The target is D-ribose pyranase from Pseudomonadota.

Target sequence: MKRSGILNQQLSEAVASMGHGQIMMIVDAGFPIPRDAWRVDLAIGANLPTLEQLYALIAPELIVEKVMFAAEVKEHNKPLYASLTKWFDERDFAPVTYEDTVGPLAQQAKVIVRSGALDPWGNIALVAGVDYHAYFTDPAVSVPDKFRSLMERTPFKPGAGHE

Starting binder sequence: GGSAFANGGYFDPVDAKAYIKVQNNFFLFLAENPDATAEEIRAEYEIQKELLEELAEEEGFDPDNALAYLKLYEDYYKDLAEAR

Backbone model:
Amino acid sequence: MKRSGILNQQLSEAVASMGHGQIMMIVDAGFPIPRDAWRVDLAIGANLPTLEQLYALIAPELIVEKVMFAAEVKEHNKPLYASLTKWFDERDFAPVTYEDTVGPLAQQAKVIVRSGALDPWGNIALVAGVDYHAYFTDPAVSVPDKFRSLMERTPFKPGAGHE
Amino acid sequence: GGSAFANGGYFDPVDAKAYIKVQNNFFLFLAENPDATAEEIRAEYEIQKELLEELAEEEGFDPDNALAYLKLYEDYYKDLAEAR
Repeated sequence: MKRSGILNQQLSEAVASMGHGQIMMIVDAGFPIPRDAWRVDLAIGANLPTLEQLYALIAPELIVEKVMFAAEVKEHNKPLYASLTKWFDERDFAPVTYEDTVGPLAQQAKVIVRSGALDPWGNIALVAGVDYHAYFTDPAVSVPDKFRSLMERTPFKPGAGHE
Repeated sequence: GGSAFANGGYFDPVDAKAYIKVQNNFFLFLAENPDATAEEIRAEYEIQKELLEELAEEEGFDPDNALAYLKLYEDYYKDLAEAR
């Protein structure tokens, strides 16, 4: 048995599979998952697991460079927005239309993780990133300008200040 | 009938688009009416159910899966309103 972290085999495989630029979605119980999607279905019951339980398990183990979610969340679901800012870096937030979460993002996603959540607009798409500091440790390797600003940001620690 | 999940809980693109439209309307109602009673929530569900059924007829899809998901959210938010 793993000592800690994600114990579910299917979710562990999904997180480990993520390459740079690939999309993992974490979705509510009613999300219309495409028939051909790689589905990790964890929905046991209403709000079991919750979205935040999944964020807490995934965010420490997946480098994320963009977080997409319905624009309505910030104004109309403040508890969900607070959860997002706790586990993901707000500088990486890219709000989209609710329709985009179902159409283009669902079809582009490598894997879709279904929760039991019933939160309004509770679906997010995570774009996997890479550890640029690990890639550019050799002084003979130059840092492209497009990555320099990302490497200069104050590091974000998922869940910092929360138990 | 059949279970709301008779097609294995999957959506076709037309189903998904119609479902998301009515679900978004329902969520906007909840956000704009934080004190909505269970009766008001049921009334809004009935409006969205009728819209979904009209879309299903126009586009030629079976609405049962989408209706079951819409009902799931209606029941949940109705129960929350009654607990207030």

All structures and changes in binding here are computed, not measured.

Should changing the binder's isoleucine 20 to valine weaken binding? No, predicted binding stays about the same. On helix 2, the shorter side chain still meets the target's Tyr98, Glu99 and Val102, though not Pro32, and the binder's Gln23 loses its hydrogen bond to Tyr98. The position seems to tolerate trimming. The starting design remains the baseline.

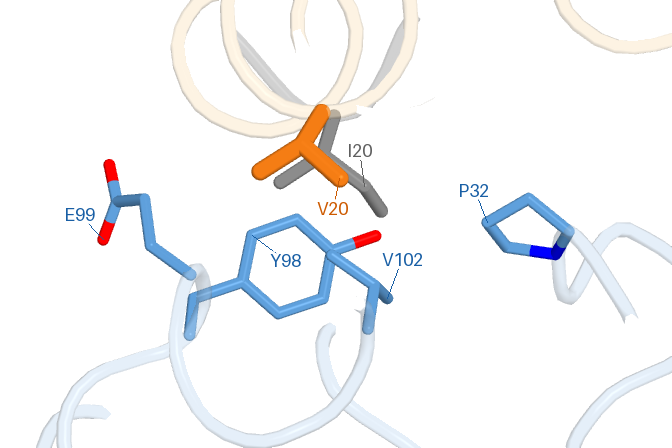
Isoleucine 20 to valine, with the old side chain gray, the new one orange and the target's Pro32, Tyr98, Glu99 and Val102 blue. Here and below, any dashes link polar atoms that lie close in one sampled model; some don't hold up in repeat predictions, and the text doesn't count them.

How does leucine 28 to alanine alter recognition of the target? Predicted recognition worsens. Leu28, also on helix 2, rests against the target's Trp121, which alanine hardly reaches. That large ring probably needs a longer nonpolar partner, and leucine stays.

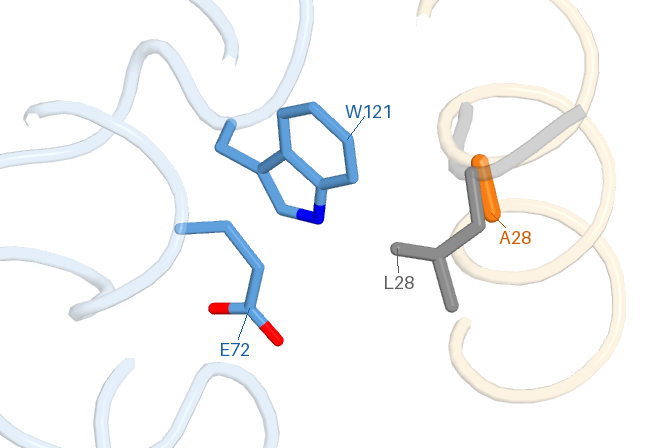
Leucine 28 to alanine, near the target's Glu72 and Trp121.

Is binding preserved with proline 13 to aspartate, asparagine 24 to histidine and tyrosine 77 to phenylalanine? It is predicted to improve. His24 keeps asparagine's contact with the target's Tyr98 and hydrogen bond to Trp121, and its ring adds packing against Glu72 and Trp121. On helix 4, Phe77 still meets the target's Pro120 but cannot bond to the Leu118 backbone. Loop position 13 makes no lasting contact, and the binder's Gln23 loses its bond to Tyr98. Histidine may explain the gain, but is not tested alone. This mutant becomes the baseline.

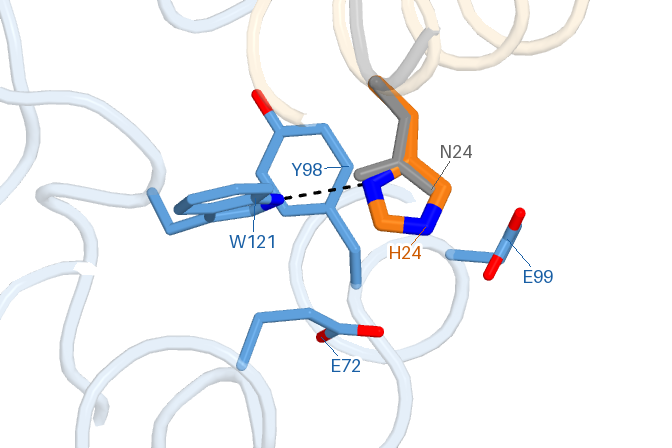
Asparagine 24 to histidine, near the target's Glu72, Tyr98, Glu99 and Trp121.

Should histidine 24 to valine, tyrosine 73 to arginine and phenylalanine 77 to isoleucine bind worse than this baseline? Yes, far worse by prediction, with no reliable placement on the target. Three rings disappear at once, including Tyr73, which lies against the target's Gly30 and Leu118 and hydrogen bonds to Asp28 and the Gly30 backbone. Their flat surfaces may be hard to replace. The baseline stands.

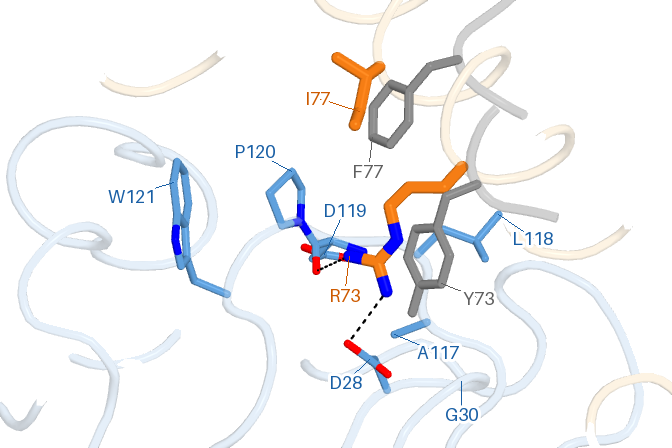
Tyrosine 73 to arginine and phenylalanine 77 to isoleucine, near the target's Asp28, Gly30, Leu118 and Pro120.

What does alanine 31 to glycine do to recognition? The model has it worsening. Ala31 on helix 2 touches the target's His76 and Trp121, whereas glycine offers only a backbone hydrogen bond to His76. The binder's Ala16 also leaves the target's Pro32. Alanine is retained, its methyl group probably helping both packing and helix stability.

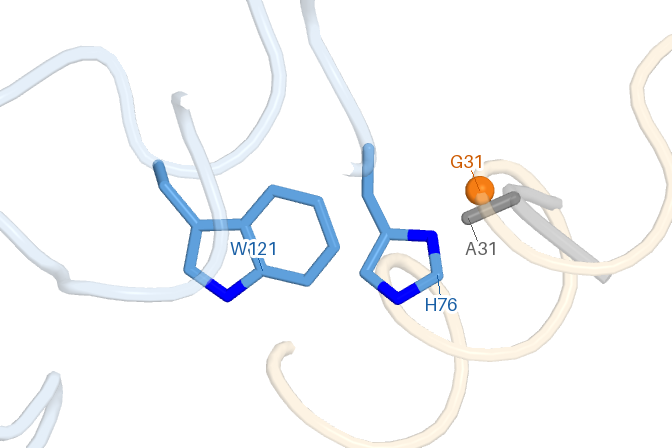
Alanine 31 to glycine, near the target's His76 and Trp121.

Does binding survive glutamine 23 to arginine, tyrosine 69 to leucine and tyrosine 73 to isoleucine? It is predicted to fall sharply, and no dependable complex emerges. Gln23 only grazes the target's Tyr98, but the two helix 4 tyrosines cover its loop around Gly30. Aliphatic replacements may cover that loop poorly, though arginine could share the blame. None is kept.

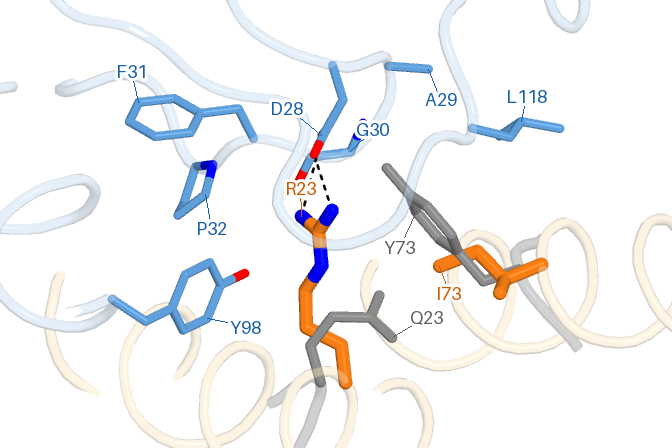
Glutamine 23 to arginine and tyrosine 73 to isoleucine, near the target's Asp28, Gly30, Tyr98 and Leu118.

Would isoleucine 20 to phenylalanine, leucine 28 to serine and tyrosine 73 to phenylalanine bind less well? Yes, much less well in the model. Phe20 retains the target's Pro32 and Val102 but loses Tyr98 and Glu99, perhaps through excess bulk. Ser28, like alanine, scarcely reaches Trp121. Phe73 keeps only Leu118, and the binder's Tyr19 loses its hydrogen bond to the target's Gly30 backbone. These losses cannot be weighed separately, and the baseline holds.

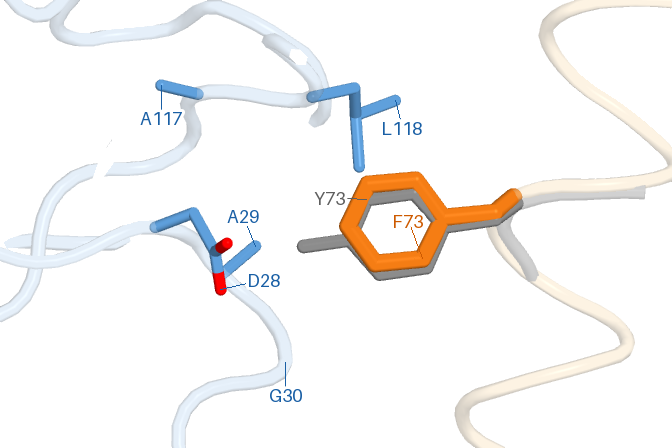
Tyrosine 73 to phenylalanine, near the target's Asp28, Ala29, Gly30 and Leu118.

How do glycine 8 to threonine, glutamine 23 to arginine and leucine 28 to phenylalanine affect recognition? Computed recognition is far worse, which the new contacts do not readily explain. Arg23 gains a salt bridge to the target's Asp28 and hydrogen bonds to Tyr98 and the Gly30 backbone. Phe28 reaches Glu72 as well as Trp121, while loop residue Thr8 stays marginal. However, the binder's Ala16, His24 and Tyr73 lose their links to Pro32, Glu72 and the Gly30 backbone, respectively. The larger side chains may displace their neighbours. The mutant is dropped.

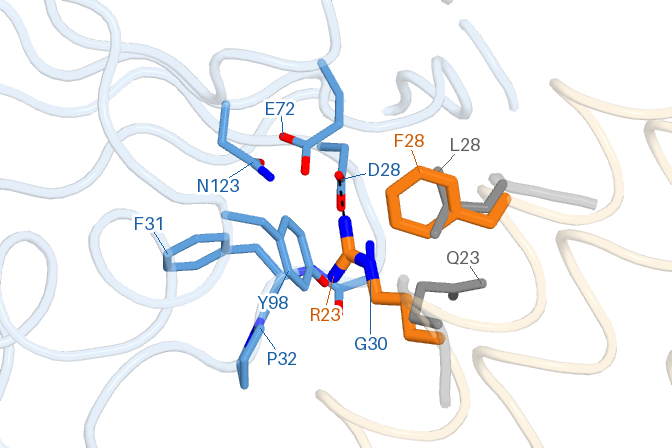
Glutamine 23 to arginine and leucine 28 to phenylalanine, near the target's Asp28, Gly30, Glu72 and Tyr98.

Is binding maintained with isoleucine 20 to leucine, phenylalanine 77 to tyrosine and aspartate 79 to asparagine? No, predicted binding is reduced. Leu20 keeps the target's Tyr98 and Val102 but misses Pro32 and Glu99, possibly because it branches differently. Tyr77 restores the hydrogen bond to the target's Leu118 backbone, and position 79 on helix 4 stays out of contact. The regained bond is not enough to displace the baseline.

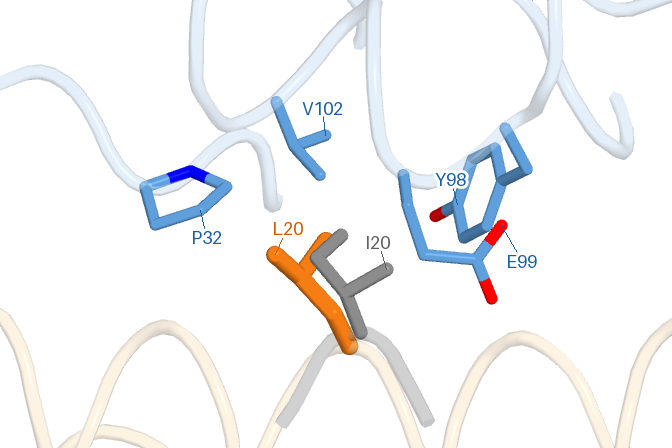
Isoleucine 20 to leucine, near the target's Pro32, Tyr98, Glu99 and Val102.

Should we expect weaker binding from glycine 9 to glutamate, tyrosine 19 to phenylalanine and phenylalanine 27 to tryptophan? Yes, it is predicted to weaken. On helix 2, Phe19 lacks the hydroxyl that bonds to the target's Gly30 backbone, while Trp27 keeps phenylalanine's partners, Tyr98, Pro120 and Trp121. Loop residue Glu9 only brushes Ile33. The binder shifts: its Tyr69 gains a bond to the target's Asp28, but its Asp12 loses a salt bridge to Arg35, and its Ala16 and Ile20 leave Pro32. The missing hydroxyl or the larger ring could be responsible. The baseline is unchanged.

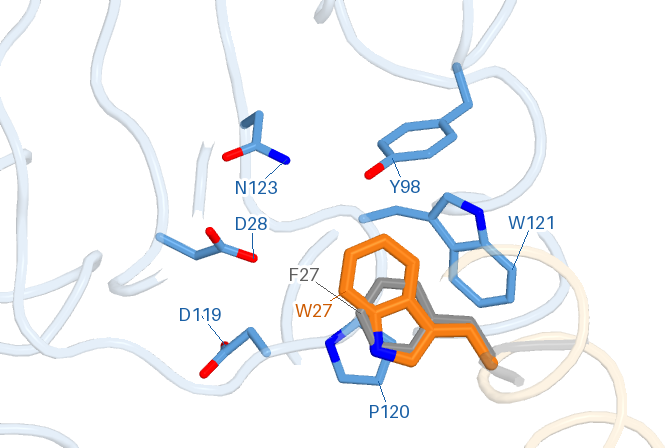
Phenylalanine 27 to tryptophan, near the target's Tyr98, Pro120 and Trp121.

How is recognition affected by phenylalanine 27 to leucine alone? It worsens greatly in the prediction. Leucine still touches the target's Pro120 and Trp121 but loses Tyr98, and the binder's Tyr73 loses its bond to the Gly30 backbone. Being nonpolar is apparently not enough here, where a ring can span all three partners. Phe27 stays.

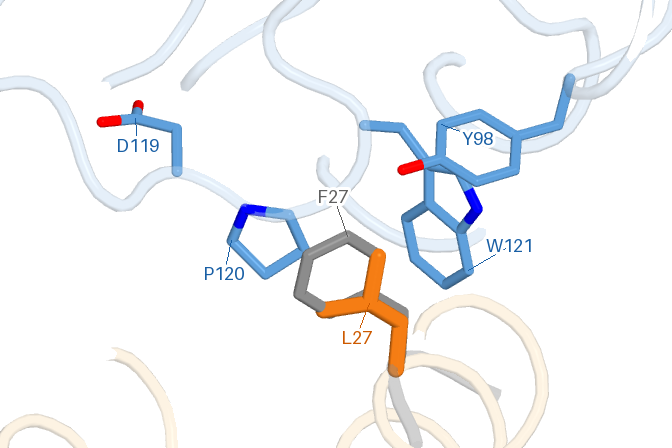
Phenylalanine 27 to leucine, near the target's Tyr98, Pro120 and Trp121.

Is binding preserved when phenylalanine 27 to leucine comes with tyrosine 73 to valine and phenylalanine 77 to tyrosine? No, it is computed to be far weaker, with no trustworthy binding position. Leu27 is already costly alone, and valine removes the ring lying against the target's Gly30 and Leu118. Tyr77 offers no rescue, and the mutant is set aside.

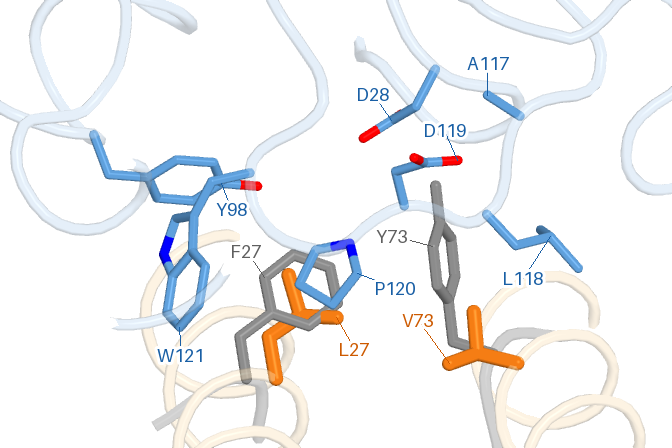
Phenylalanine 27 to leucine and tyrosine 73 to valine, near the target's Asp28, Tyr98, Leu118 and Trp121.

Should phenylalanine 5 to tryptophan bind worse than the baseline? No, about the same by prediction. Neither ring at this helix 1 position holds a steady contact with the target in these models, so the extra bulk seems to matter little. Phenylalanine remains.

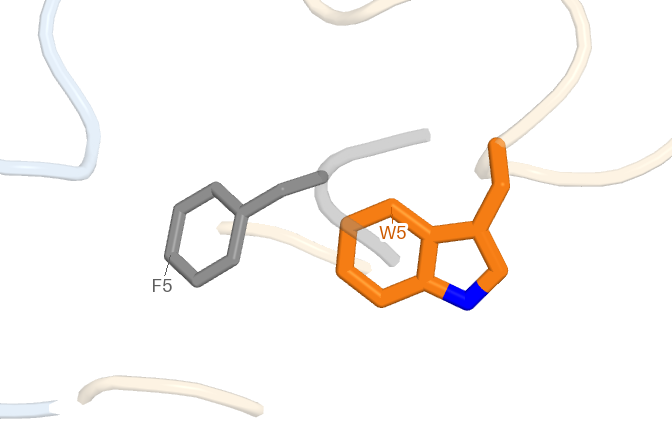
Phenylalanine 5 to tryptophan, with the old binder laid onto the new pose and no target residue close enough to draw.

What happens to recognition with tyrosine 10 to valine, aspartate 12 to threonine and histidine 24 to valine? Predicted recognition falls steeply, and the binder cannot be placed with confidence. In the baseline, loop residues Tyr10 and Asp12 hold the target's Arg35 by packing and a salt bridge, while His24 bonds to Trp121. Weakening two separate patches together is probably too much. The baseline stays.

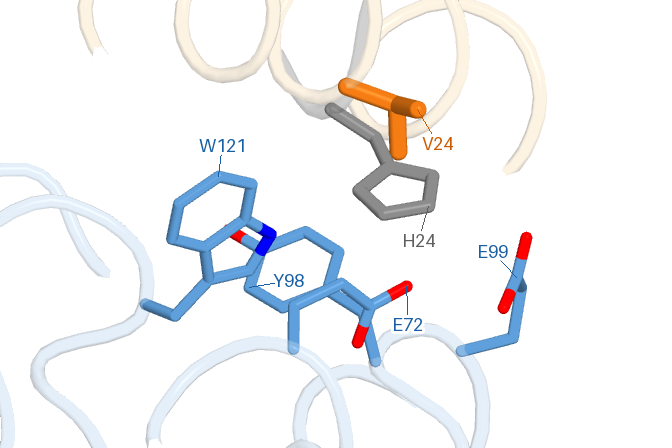
Histidine 24 to valine, near the target's Glu72, Tyr98, Glu99 and Trp121.

Does binding hold up with isoleucine 20 to alanine, leucine 28 to isoleucine and tyrosine 73 to phenylalanine? Yes, and the model has it improving. Ala20 retains the target's Tyr98, Glu99 and Val102, and Ile28 retains Trp121. Phe73 gives up its hydrogen bonds but lies against Asp28 and Leu118. The binder's Gln23 and Leu72 gain packing on Tyr98 and Ala29, although its Ala16 and Tyr19 lose packing on Pro32 and Gly30. A small residue at 20 may let the helix settle closer. Phe73 also appeared in a much poorer mutant, so its hydroxyl seems dispensable given suitable neighbours. This is the new baseline.

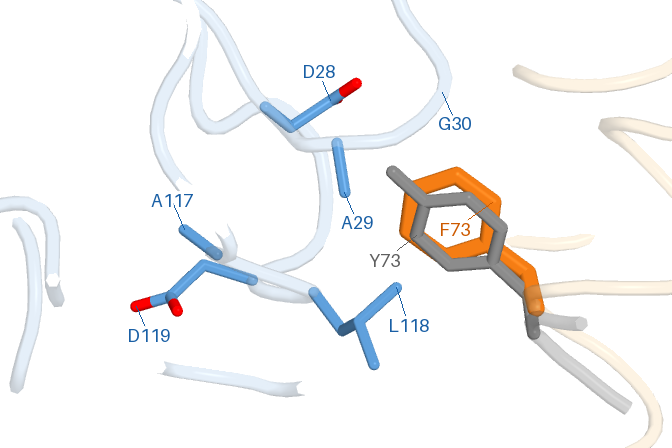
Tyrosine 73 to phenylalanine, near the target's Asp28, Gly30, Leu118 and Asp119.

Should returning isoleucine 28 to leucine weaken binding? No, it is predicted to strengthen it. Both side chains meet the target's Trp121, so local contacts do not explain the gain. Farther away, the binder's Asp12 gains packing on the target's Pro32 and Ile33 and a salt bridge to Arg39. Leucine may suit the helix better and subtly reseat the binder. The replacement joins the baseline.

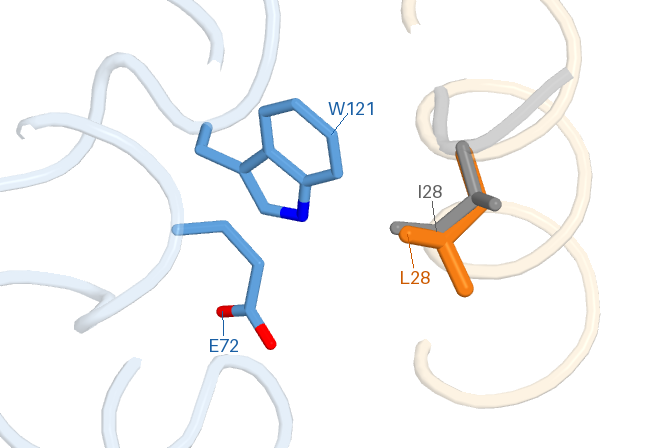
Isoleucine 28 to leucine, near the target's Glu72 and Trp121.

How do tyrosine 19 to arginine, phenylalanine 27 to tyrosine and phenylalanine 77 to leucine change recognition? The prediction is far worse, with no credible docked arrangement. The replacements remove Tyr19's ring from the target's Pro32, add a hydroxyl near Tyr98 and Trp121, and take a ring off Pro120. Any of these could disturb the fit, and none is adopted.

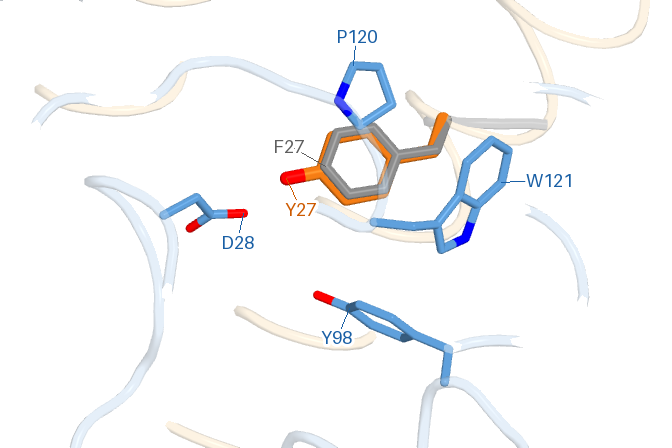
Phenylalanine 27 to tyrosine, near the target's Asp28, Tyr98, Pro120 and Trp121.

Is binding preserved with aspartate 12 to asparagine, alanine 16 to isoleucine and alanine 31 to proline? No, predicted binding is greatly reduced. Asp12 forms salt bridges to the target's Arg39 and Arg114, whereas neutral asparagine makes no lasting contact. Ile16 reaches Val102 and Gly103, and Pro31 keeps His76 and Trp121 but may strain helix 2. The binder shifts, bringing its Phe11 to the target's Pro32 and its Tyr69 to Asp28, while its Val14, Tyr19 and Ala20 lose links to Pro32, Gly30 and Val102. The lost charge is a plausible cause, though not an isolated one. The baseline is retained.

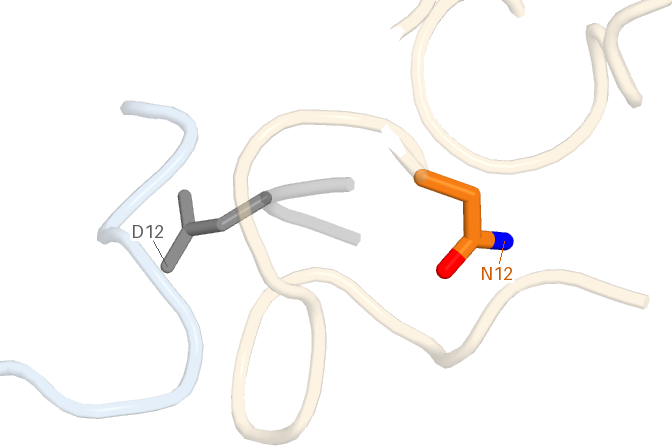
Aspartate 12 to asparagine, with the old binder laid onto the new pose and no target residue close enough to draw.

The best design overall carries Asp13, Ala20, His24, Phe73 and Phe77. It is predicted to bind far better than the start, with a confidently modelled interface.

Final binder sequence: GGSAFANGGYFDDVDAKAYAKVQHNFFLFLAENPDATAEEIRAEYEIQKELLEELAEEEGFDPDNALAYLKLFEDYFKDLAEAR

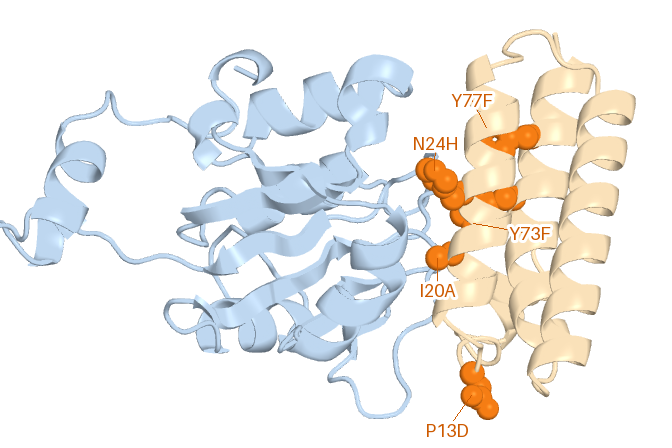
The final complex, with the target pale blue, the binder pale orange and side chains that differ from the start as orange spheres.

What does this target want? The predictions favor a close fit of helix 2 around the target's Tyr98, Pro120 and Trp121, with binder Phe27, Leu28 and Ala31 each supported by single replacements. Evidence from combined replacements favors histidine at 24, a small side chain at 20, and Tyr19 bonding to the target's Gly30 backbone.

On helix 4, the models favor rings at 69, 73 and 77 over the target's Gly30, Leu118 and Pro120, with no need for hydroxyls at 73 or 77. In the final model, the binder's Tyr76 bonds to the target's Asn47, its Phe5 now also meets Leu118, and its acidic Asp12 and Asp13 pair with Arg39, Arg114 and Arg35.

The predictions argue against removing these rings, shrinking 28 or 31, adding bulk at 20, placing arginine at 23 or neutralising 12, although several of those changes appear only in combination. Extra hydrogen bonds and salt bridges are no guarantee of better predicted binding when the surrounding fit suffers.